# Shaping a nanobody against DNA-binding protein HU

HU is a small bacterial protein that binds and bends DNA, and the target here comes from Gammaproteobacteria.

Target sequence: MIDKSIRGQPMNRTDLASAISSNLDIAETEALKFIDSFEQIIRTTLSEGGEVSLIGFGRFHRKKHRARIGRNPHTGETIALPARYVPAFSPGKTLKETLKQTV

Starting nanobody, 121 residues: QVQLVESGGGLVQAGGSLRLSCAASGFTFSFWKMHWYRQAPGKEREWVAAINGLGSITHYADSVKGRFTISRDNAKNTVYLQMNSLKPEDTAVYYCNVLIPVGRGRKENYWGQGTQVTVSS

The two are predicted to dock like this:
């Protein structure tokens, strides 16, 4: 199989770990541990109501979606849909400017 | 497709200097560690030097330490090998190399066609 993912293609976790490993000259297993830790720290911070800001790159945060009234499509009965938090990412200036160079 | 093209080889007298270049295309150059290898006639290909994607960490074979310097210019997608104090035993075809993920956890080596370096005594 000829891999067509070399340029401009999606990267999965393993591909990202390989790039980090190669870029920093560290073991791939250590790069995977970094990715795991990065994700867990962000998840925990958001669950506690905090944010993670990486200047120039972006901000991981949460948004509150307000409670609303919906309908059960099978019975037609009114359903209370409670307020909830959803995760969000707001890109920073430098990241946005990187993409302005593409067509 | 991934392409690596070496240049800068030639004939030089012992004690002289030569700078090799490897132009890269078809992949995101700045992510990946680059290597130089060499192969003398009748001998196995041997590793010479490596540089990480960031360009901040280098490694050298004992036989070239202190004489050769690997560097890279990520803006130009090019890796270099500055070879000083050349000896006849440095005579070889020099190759640049990159190892890149190609999916399903597999990695592939890519090689250039090489550039001949001949050091006369």
């Amino acid at each position: 199989m000829i891999d067509k993912s070399i340029r401009g293609q999606p990267m999965n976790r393993t591909d990202l770990a390989s790039a980090i490993s190669s870029n920093l000259d560290i073991a791939e297993t250590e790069a995977l541990k970094f990715i795991d830790s990065f994700e867990q720290i962000i998840r925990t911070t958001l669950s506690e109501g905090g944010e993670v800001s990486l200047i120039g790159f972006g901000r991981f945060h949460r948004k509150k979606h307000r409670a609303r009234i919906g309908r059960n499509p099978h019975t037609g009965e009114t359903i209370a849909l409670p307020a909830r938090y959803v995760p969000a990412f707001s890109p920073g200036k430098t990241l946005k400017e990187t993409l302005k160079q593409t067509v | 497709q991934v392409q690596l093209v070496e240049s800068g080889g030639g004939l030089v007298q012992a004690g002289g200097s030569l700078r090799l270049s490897c132009a890269a295309s078809g992949f995101t150059f700045s992510f990946w560690k680059m290597h130089w290898y060499r192969q003398a006639p009748g001998k196995e290909r041997e590793w010479v030097a490596a540089i990480n994607g960031l360009g901040s960490i280098t490694h050298y074979a004992d036989s070239v330490k202190g004489r050769f310097t690997i560097s890279r210019d990520n803006a130009k997608n090019t890796v270099y090998l500055q070879m000083n104090s050349l000896k006849p035993e440095d005579t070889a075809v020099y190759y640049c190399n990159v190892l890149i993920p190609v999916g399903r956890g597999r990695k592939e080596n890519y090689w250039g066609q090489g550039t001949q370096v001949t050091v006369s005594s």

Numbering runs sequentially along each chain and follows no antibody scheme. The structures and the direction of every binding change are computed, and none is confirmed by measurement.

The site comprises a largely helical stretch of HU, from Thr14 to Glu28, and the N-terminal loop before it. Initially, the nanobody's Val2 and Phe27 rest on target Ile6, while Phe31 and Trp32 of CDR1 cover target Ser18, Ala19 and Ser22. CDR1 and CDR2 hydrogen-bond to target Ser22, Asn23 and Asp25. Nanobody Lys33 and Lys107 form salt bridges with target Asp25 and Glu28, respectively.

Substitutions are always in the nanobody. Each variant is built from, and compared with, the incumbent, the best design so far.

## Arg104Gly and Tyr110Phe

Neither of these CDR3 residues has a steady contact with HU. The variant's predicted binding is stronger than that of the starting design, so it becomes the incumbent. The new residues make no steady contact either, although Asn52 and Ile57 in CDR2 now pack against target Asp25. The local contacts do not explain the gain.

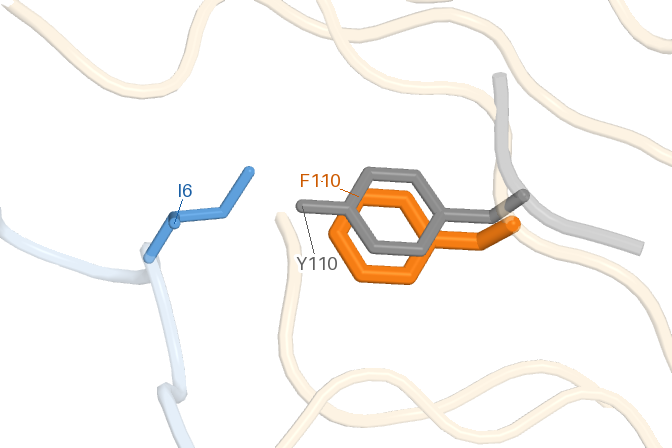
Tyr110Phe near target Ile6, with the old side chain in gray, the new one in orange and the target in blue. In every panel, a dashed line is a polar contact in that particular model; the discussion ignores those that don't recur across predictions.

## Asn52Thr and Gly53Lys

In CDR2, Asn52 hydrogen-bonds to the backbone of target Asn23 and packs against Asp25, while Gly53 bonds backbone to backbone with target Ser22 and Asn23. The predicted result is a large loss, and the incumbent stays. The variant has no reliable binding geometry. Threonine may fail to reach the target backbone, or lysine may crowd this close approach.

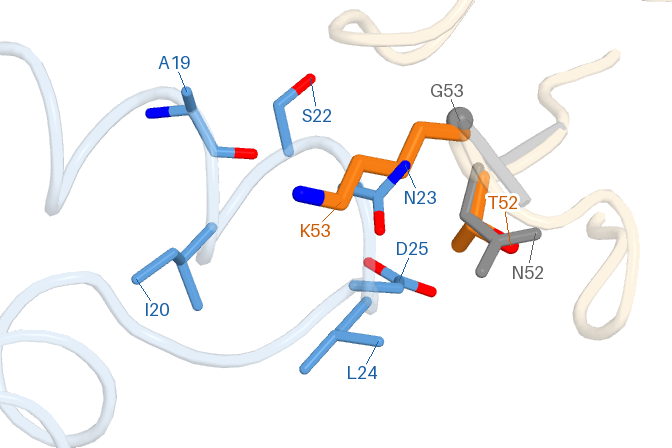
Asn52Thr and Gly53Lys laid onto the earlier pose, beside target Ser22 to Asp25.

## Pro101Ser

Pro101 in CDR3 only grazes target Ile6, Asp15 and Ser18. Against HU, the variant is predicted to perform far better than the incumbent and replaces it. Ser101 packs against target Asp15, and the backbones of Gly104 and Gly105 now hydrogen-bond to that same aspartate. Proline restricts backbone geometry, so removing it probably lets the loop turn its amide groups toward the carboxylate.

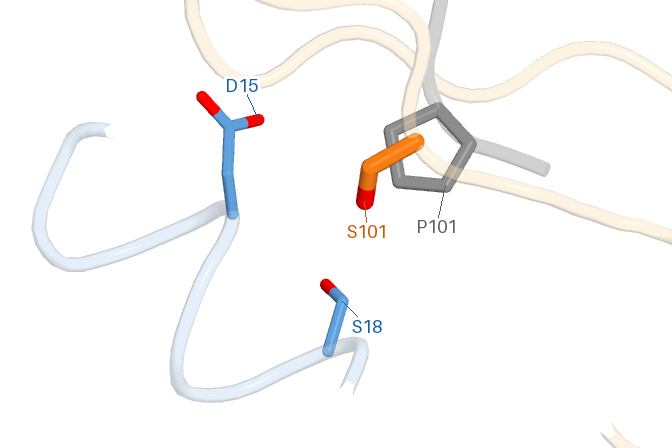
Pro101Ser with target Asp15 and Ser18.

## Phe31Ala and Gly103Met

Phe31 packs on target Ala19 and shares a backbone hydrogen bond with Asn23; Gly103 in CDR3 brushes target Pro10 and Asp15. Predicted binding is much lower, and both substitutions are discarded. No dependable pose emerges. Losing the ring over Ala19 is a plausible cause, but added bulk at 103 may also contribute.

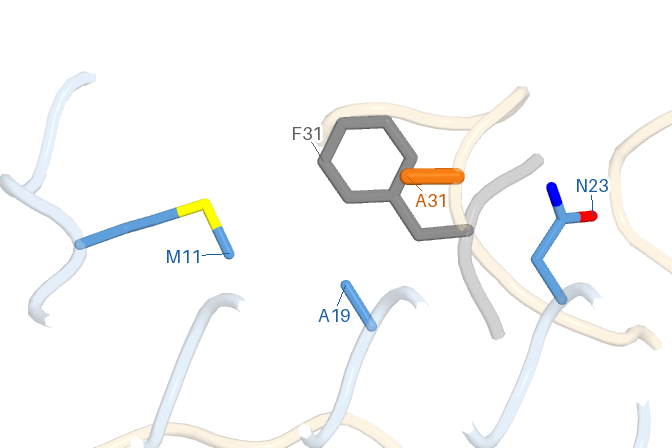
Phe31Ala with target Met11, Ala19 and Asn23.

## Ser30Gln and Phe110Ile

Ser30 in CDR1 hydrogen-bonds through its backbone to target Asn23, and Phe110 has no lasting partner. Binding is computed to be stronger than the incumbent's, and both substitutions carry forward.

Gln30 keeps the backbone bond, while Ile110 packs on target Ile2. Framework Val2 also packs and pairs backbones with target Ile2, and Gly26 bonds to target Ser5, although Val102 leaves target Ile6. An aliphatic patch may help settle HU's N-terminus, but neither substitution is tested alone.

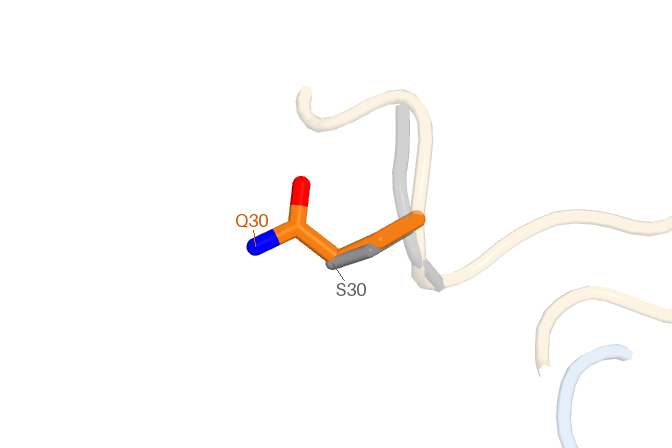
Ser30Gln, with no target residue near enough to be drawn.

## Ile100Trp

Ile100 in CDR3 packs against target Ile6. The prediction is a loss, so isoleucine stays. Tryptophan gives up that packing and merely skims target Arg7. Meanwhile, nanobody Gln1 loses target Asp3, and Val2 loses target Ile2. The indole is probably too large for this spot and displaces the N-terminal loop, so hydrophobicity alone does not ensure a fit.

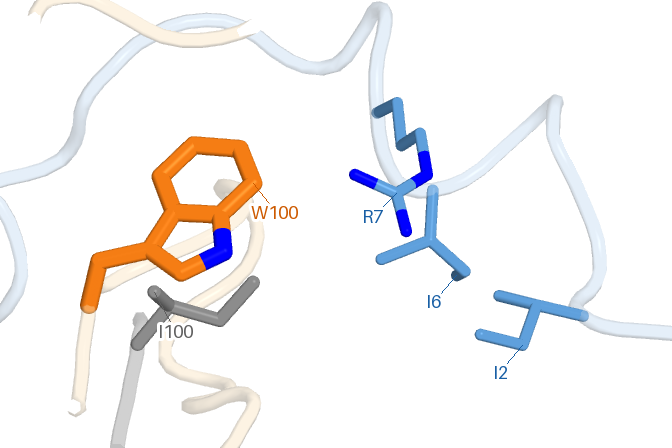
Ile100Trp with target Ile2, Ile6 and Arg7.

## Phe27Trp and Asn52Gln

Phe27 packs on target Ile6 and bonds through its backbone to Arg7; Asn52 engages target Asn23 and Asp25. The variant is predicted to perform far worse than the incumbent and is dropped.

Locally, the contacts look richer: Trp27 touches target Ile2 and Ile6, and Gln52 bonds to the backbones of target Asn23 and Leu24. However, the Arg7 bond disappears, as do the links from Val2 to target Ile2 and from Gly26 to target Ser5. The larger side chains may gain their contacts at the expense of the surrounding fit.

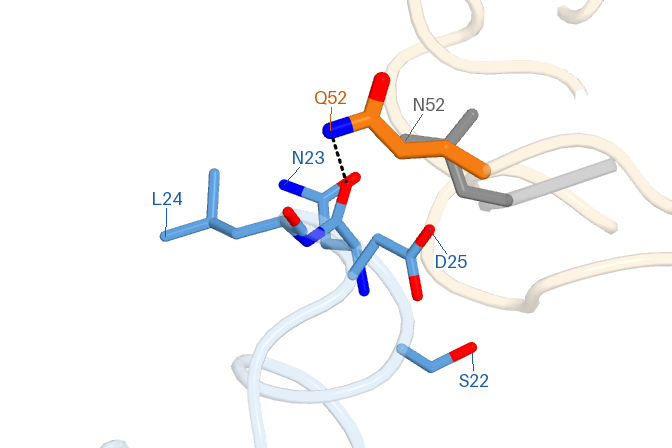
Asn52Gln with target Ser22, Asn23, Leu24 and Asp25.

## Gln30Asn

Gln30 hydrogen-bonds through its backbone to target Asn23. With asparagine, predicted binding holds steady, and the incumbent keeps glutamine. The same bond forms with serine, glutamine or asparagine here, which suggests that this side chain contributes little directly.

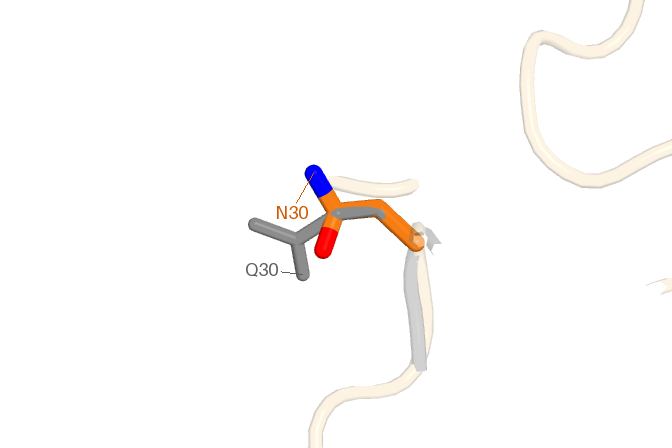
Gln30Asn, with no target residue within drawing range.

## Gly104Phe

Gly104 offers a backbone hydrogen bond to target Asp15. The variant's computed binding is on par with the incumbent's, so glycine is retained. Phe104 preserves the bond and adds no packing. The ring probably points away from HU, leaving the backbone to do the work.

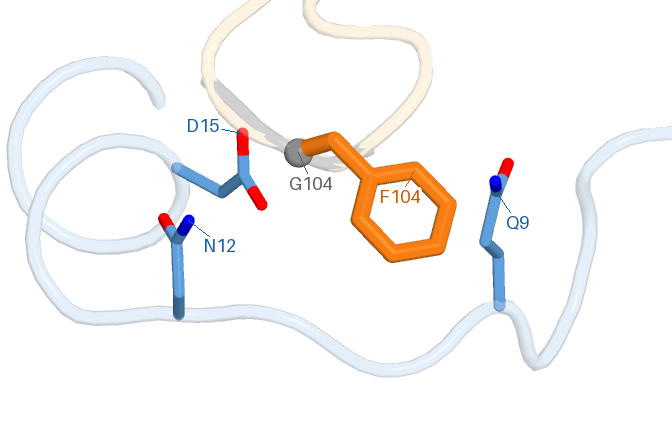
Gly104Phe with target Gln9, Asn12 and Asp15.

## Gly53Thr and Glu108Val

Gly53 pairs with the backbones of target Ser22 and Asn23, and Glu108 in CDR3 packs on target Ile2. The prediction is a large loss, and neither substitution is kept.

Val108 still touches Ile2. Thr53 packs against and bonds to target Asn23, but the backbone pairing at this position is gone, and Gln30 and Phe31 also lose their bonds to Asn23. A branched side chain plausibly pushes the two backbones apart, although an effect of Val108 cannot be excluded.

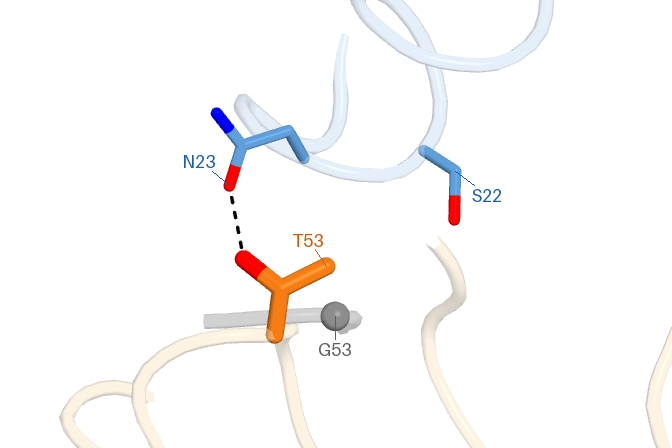
Gly53Thr with target Ser22 and Asn23.

## Leu54Asn and Gly105Thr

Leu54 in CDR2 packs on target Asn23 and Leu24 and pairs with the Asn23 backbone; Gly105 bonds to target Asp15. The variant is predicted to fare far worse, leaving the incumbent in place.

Asn54 makes only glancing contact, and Thr105 has no steady partner. Ile57, Ile100 and Ser101 also lose their packing. Polar asparagine is probably a poor cover for target Leu24, and threonine may distort the CDR3 turn; either could account for the result.

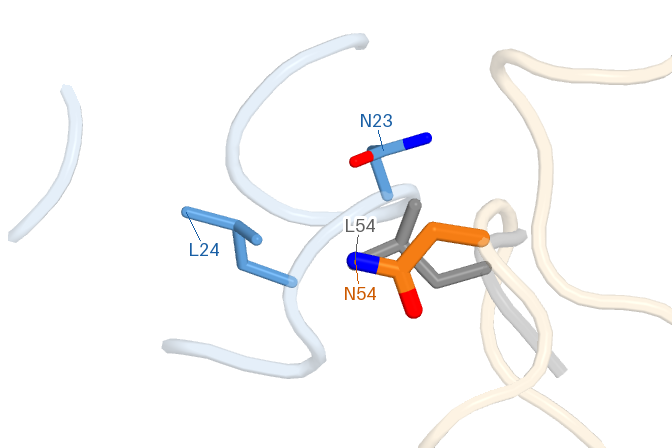
Leu54Asn with target Asn23 and Leu24.

## Gly103Leu and Lys107Arg

Gly103 lightly touches target Gln9, Pro10 and Asp15, while Lys107 forms its salt bridge with target Glu28. Predicted binding is much lower, and the pair is rejected.

Arg107 keeps the salt bridge and Leu103 packs on target Gln9, yet Ile100 leaves target Ile6, Ser101 leaves Asp15 and Ile57 leaves Asp25. This pattern suggests that CDR3 shifts, perhaps to accommodate leucine, though the bulkier arginine may share responsibility.

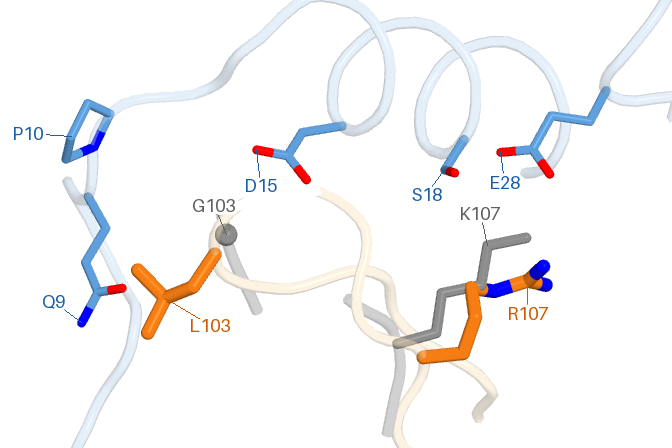
Gly103Leu and Lys107Arg with target Gln9, Pro10, Asp15, Ser18 and Glu28.

## Gly103Ala and Gly105Asp

Gly103 lies loosely beside target Gln9, Pro10 and Asp15, and the Gly105 backbone bonds to Asp15. The variant is computed to bind far more weakly than the incumbent, so both glycines remain.

Ala103 packs on target Gln9 and Asp105 on target Thr14, but the bond from 105 to Asp15 is lost, along with Ile100's packing on target Ile6. Asp105 also places a negative charge close to Asp15. Repulsion is a likely contributor, possibly compounded by reduced loop flexibility.

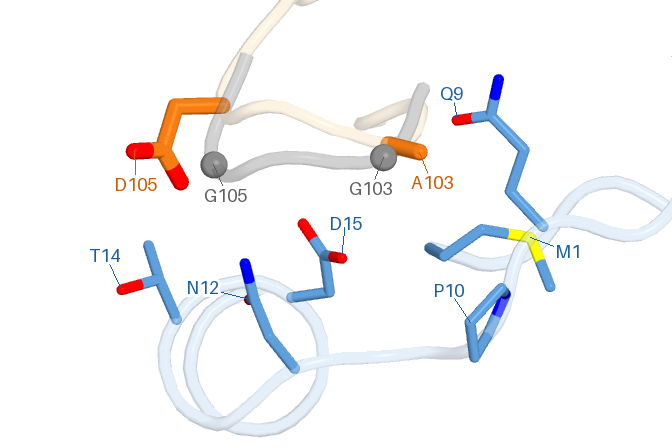
Gly103Ala and Gly105Asp with target Gln9, Pro10, Thr14 and Asp15.

## Phe31Gly

The Phe31 ring lies on target Ala19, and its backbone pairs with target Asn23. The prediction is a large loss, so phenylalanine stays.

Gly31 keeps the backbone bond but leaves Ala19 without the ring. Farther away, Val2, Gly26 and Phe27 lose hydrogen bonds to HU's N-terminal loop. This single substitution suggests that the ring helps position the wider interface, consistent with the earlier variant containing Phe31Ala.

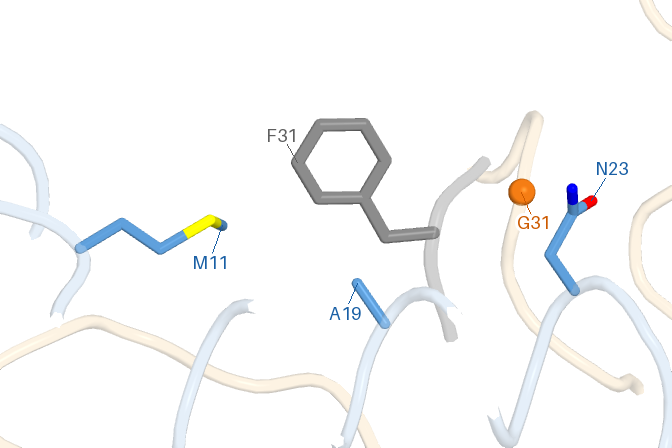
Phe31Gly with target Met11, Ala19 and Asn23.

## Leu54Tyr and Gly103Asn

Leu54 covers target Asn23 and Leu24, while Gly103 grazes target Gln9, Pro10 and Asp15. The variant is predicted to perform worse than the incumbent and is set aside.

Tyr54 retains its Asn23 contacts but loses Leu24, and Asn103 makes only faint contact. Lys107 gains a bond to target Ser18, but Ser101 leaves target Asp15 and Val102 loses its bond to target Gln9. Poorer leucine packing and a shifted CDR3 may both contribute.

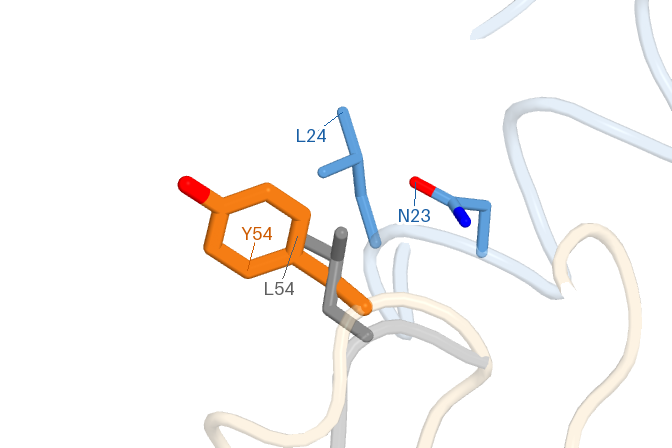
Leu54Tyr with target Asn23 and Leu24.

## Ser101Leu and Gly103Lys

Ser101 packs on target Asp15, and nearby Gly103 has only marginal contacts. Predicted binding is lower, and the incumbent is unchanged.

Leu101 reaches target Ile6 as well as Asp15. Lys103 bonds to the backbones of target Asp3 and Lys4 and packs on Gln9. In exchange, Val2 and Gly26 lose target Ile6, and Gln1 moves from target Asp3 to Met1. The N-terminal loop seems to be drawn into a less favorable arrangement.

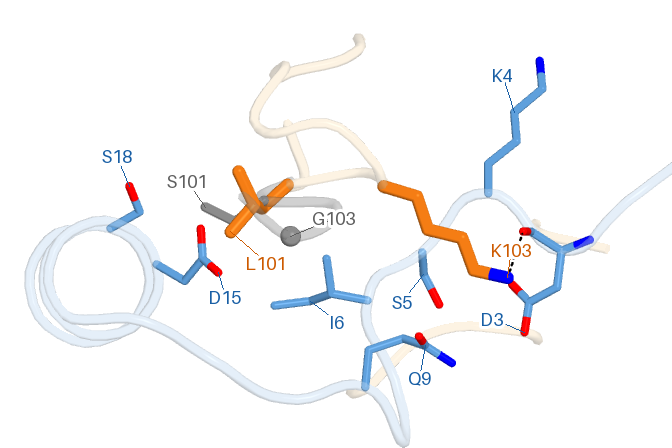
Ser101Leu and Gly103Lys with target Asp3 to Ile6, Gln9, Asp15 and Ser18.

## Ser101Ile and Gly103Glu

Again, Ser101 rests against target Asp15 and Gly103 skims target Gln9, Pro10 and Asp15. Computed binding is weaker than the incumbent's, and neither substitution carries forward.

Ile101 pairs with the backbone of target Ile6 and packs on Ile6, Asp15 and Ser18, while Glu103 engages target Lys4. Once more, Val2 and Gly26 lose target Ile6. Because opposite charges at 103 accompany similar outcomes, added bulk at one or both positions is a likelier cause than charge.

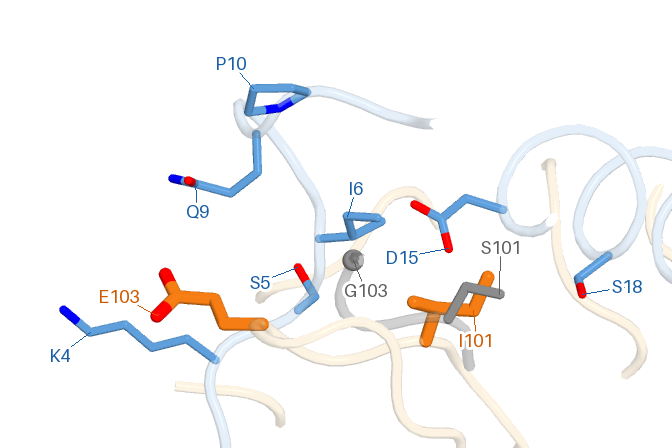
Ser101Ile and Gly103Glu with target Lys4 to Ile6, Gln9, Asp15 and Ser18.

## The resulting design

The best design is the variant that introduced Ser30Gln and Phe110Ile. Relative to the start, it carries Ser30Gln, Pro101Ser, Arg104Gly and Tyr110Ile. It is predicted to bind far better, with moderate confidence in the modelled interface.

Final sequence: QVQLVESGGGLVQAGGSLRLSCAASGFTFQFWKMHWYRQAPGKEREWVAAINGLGSITHYADSVKGRFTISRDNAKNTVYLQMNSLKPEDTAVYYCNVLISVGGGRKENIWGQGTQVTVSS

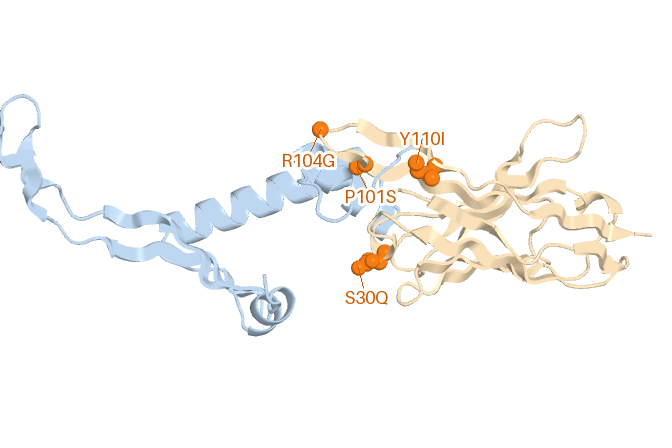
The final complex, with HU in pale blue, the nanobody in pale orange and side chains that differ from the start as orange spheres.

## What HU asks of a binder

Along the helical stretch, the predictions favor Phe31 over target Ala19, with neighboring Trp32, and a close backbone fit around target Ser22 and Asn23. Asn52, Gly53 and aliphatic Leu54 supply that fit, although each was changed only alongside another residue. Positive side chains at 33 and 107 complement target Asp25 and Glu28.

Near target Asp15, the predictions favor a small residue other than proline at 101 and backbone hydrogen bonds from 104 and 105. Position 104 tolerates a ring, much as 30 tolerates either amide. Glycine is the safest choice at 103 and 105, since every variant replacing either is predicted to bind more weakly, though always with a second substitution present.

At HU's N-terminus, the predictions favor Val2, Phe27, Ile100 and Ile110 around target Ile2 and Ile6. They argue against tryptophan at 100, removal of the Phe31 ring, negative charge beside target Asp15, and larger side chains that gain local contacts while breaking the established backbone bonds.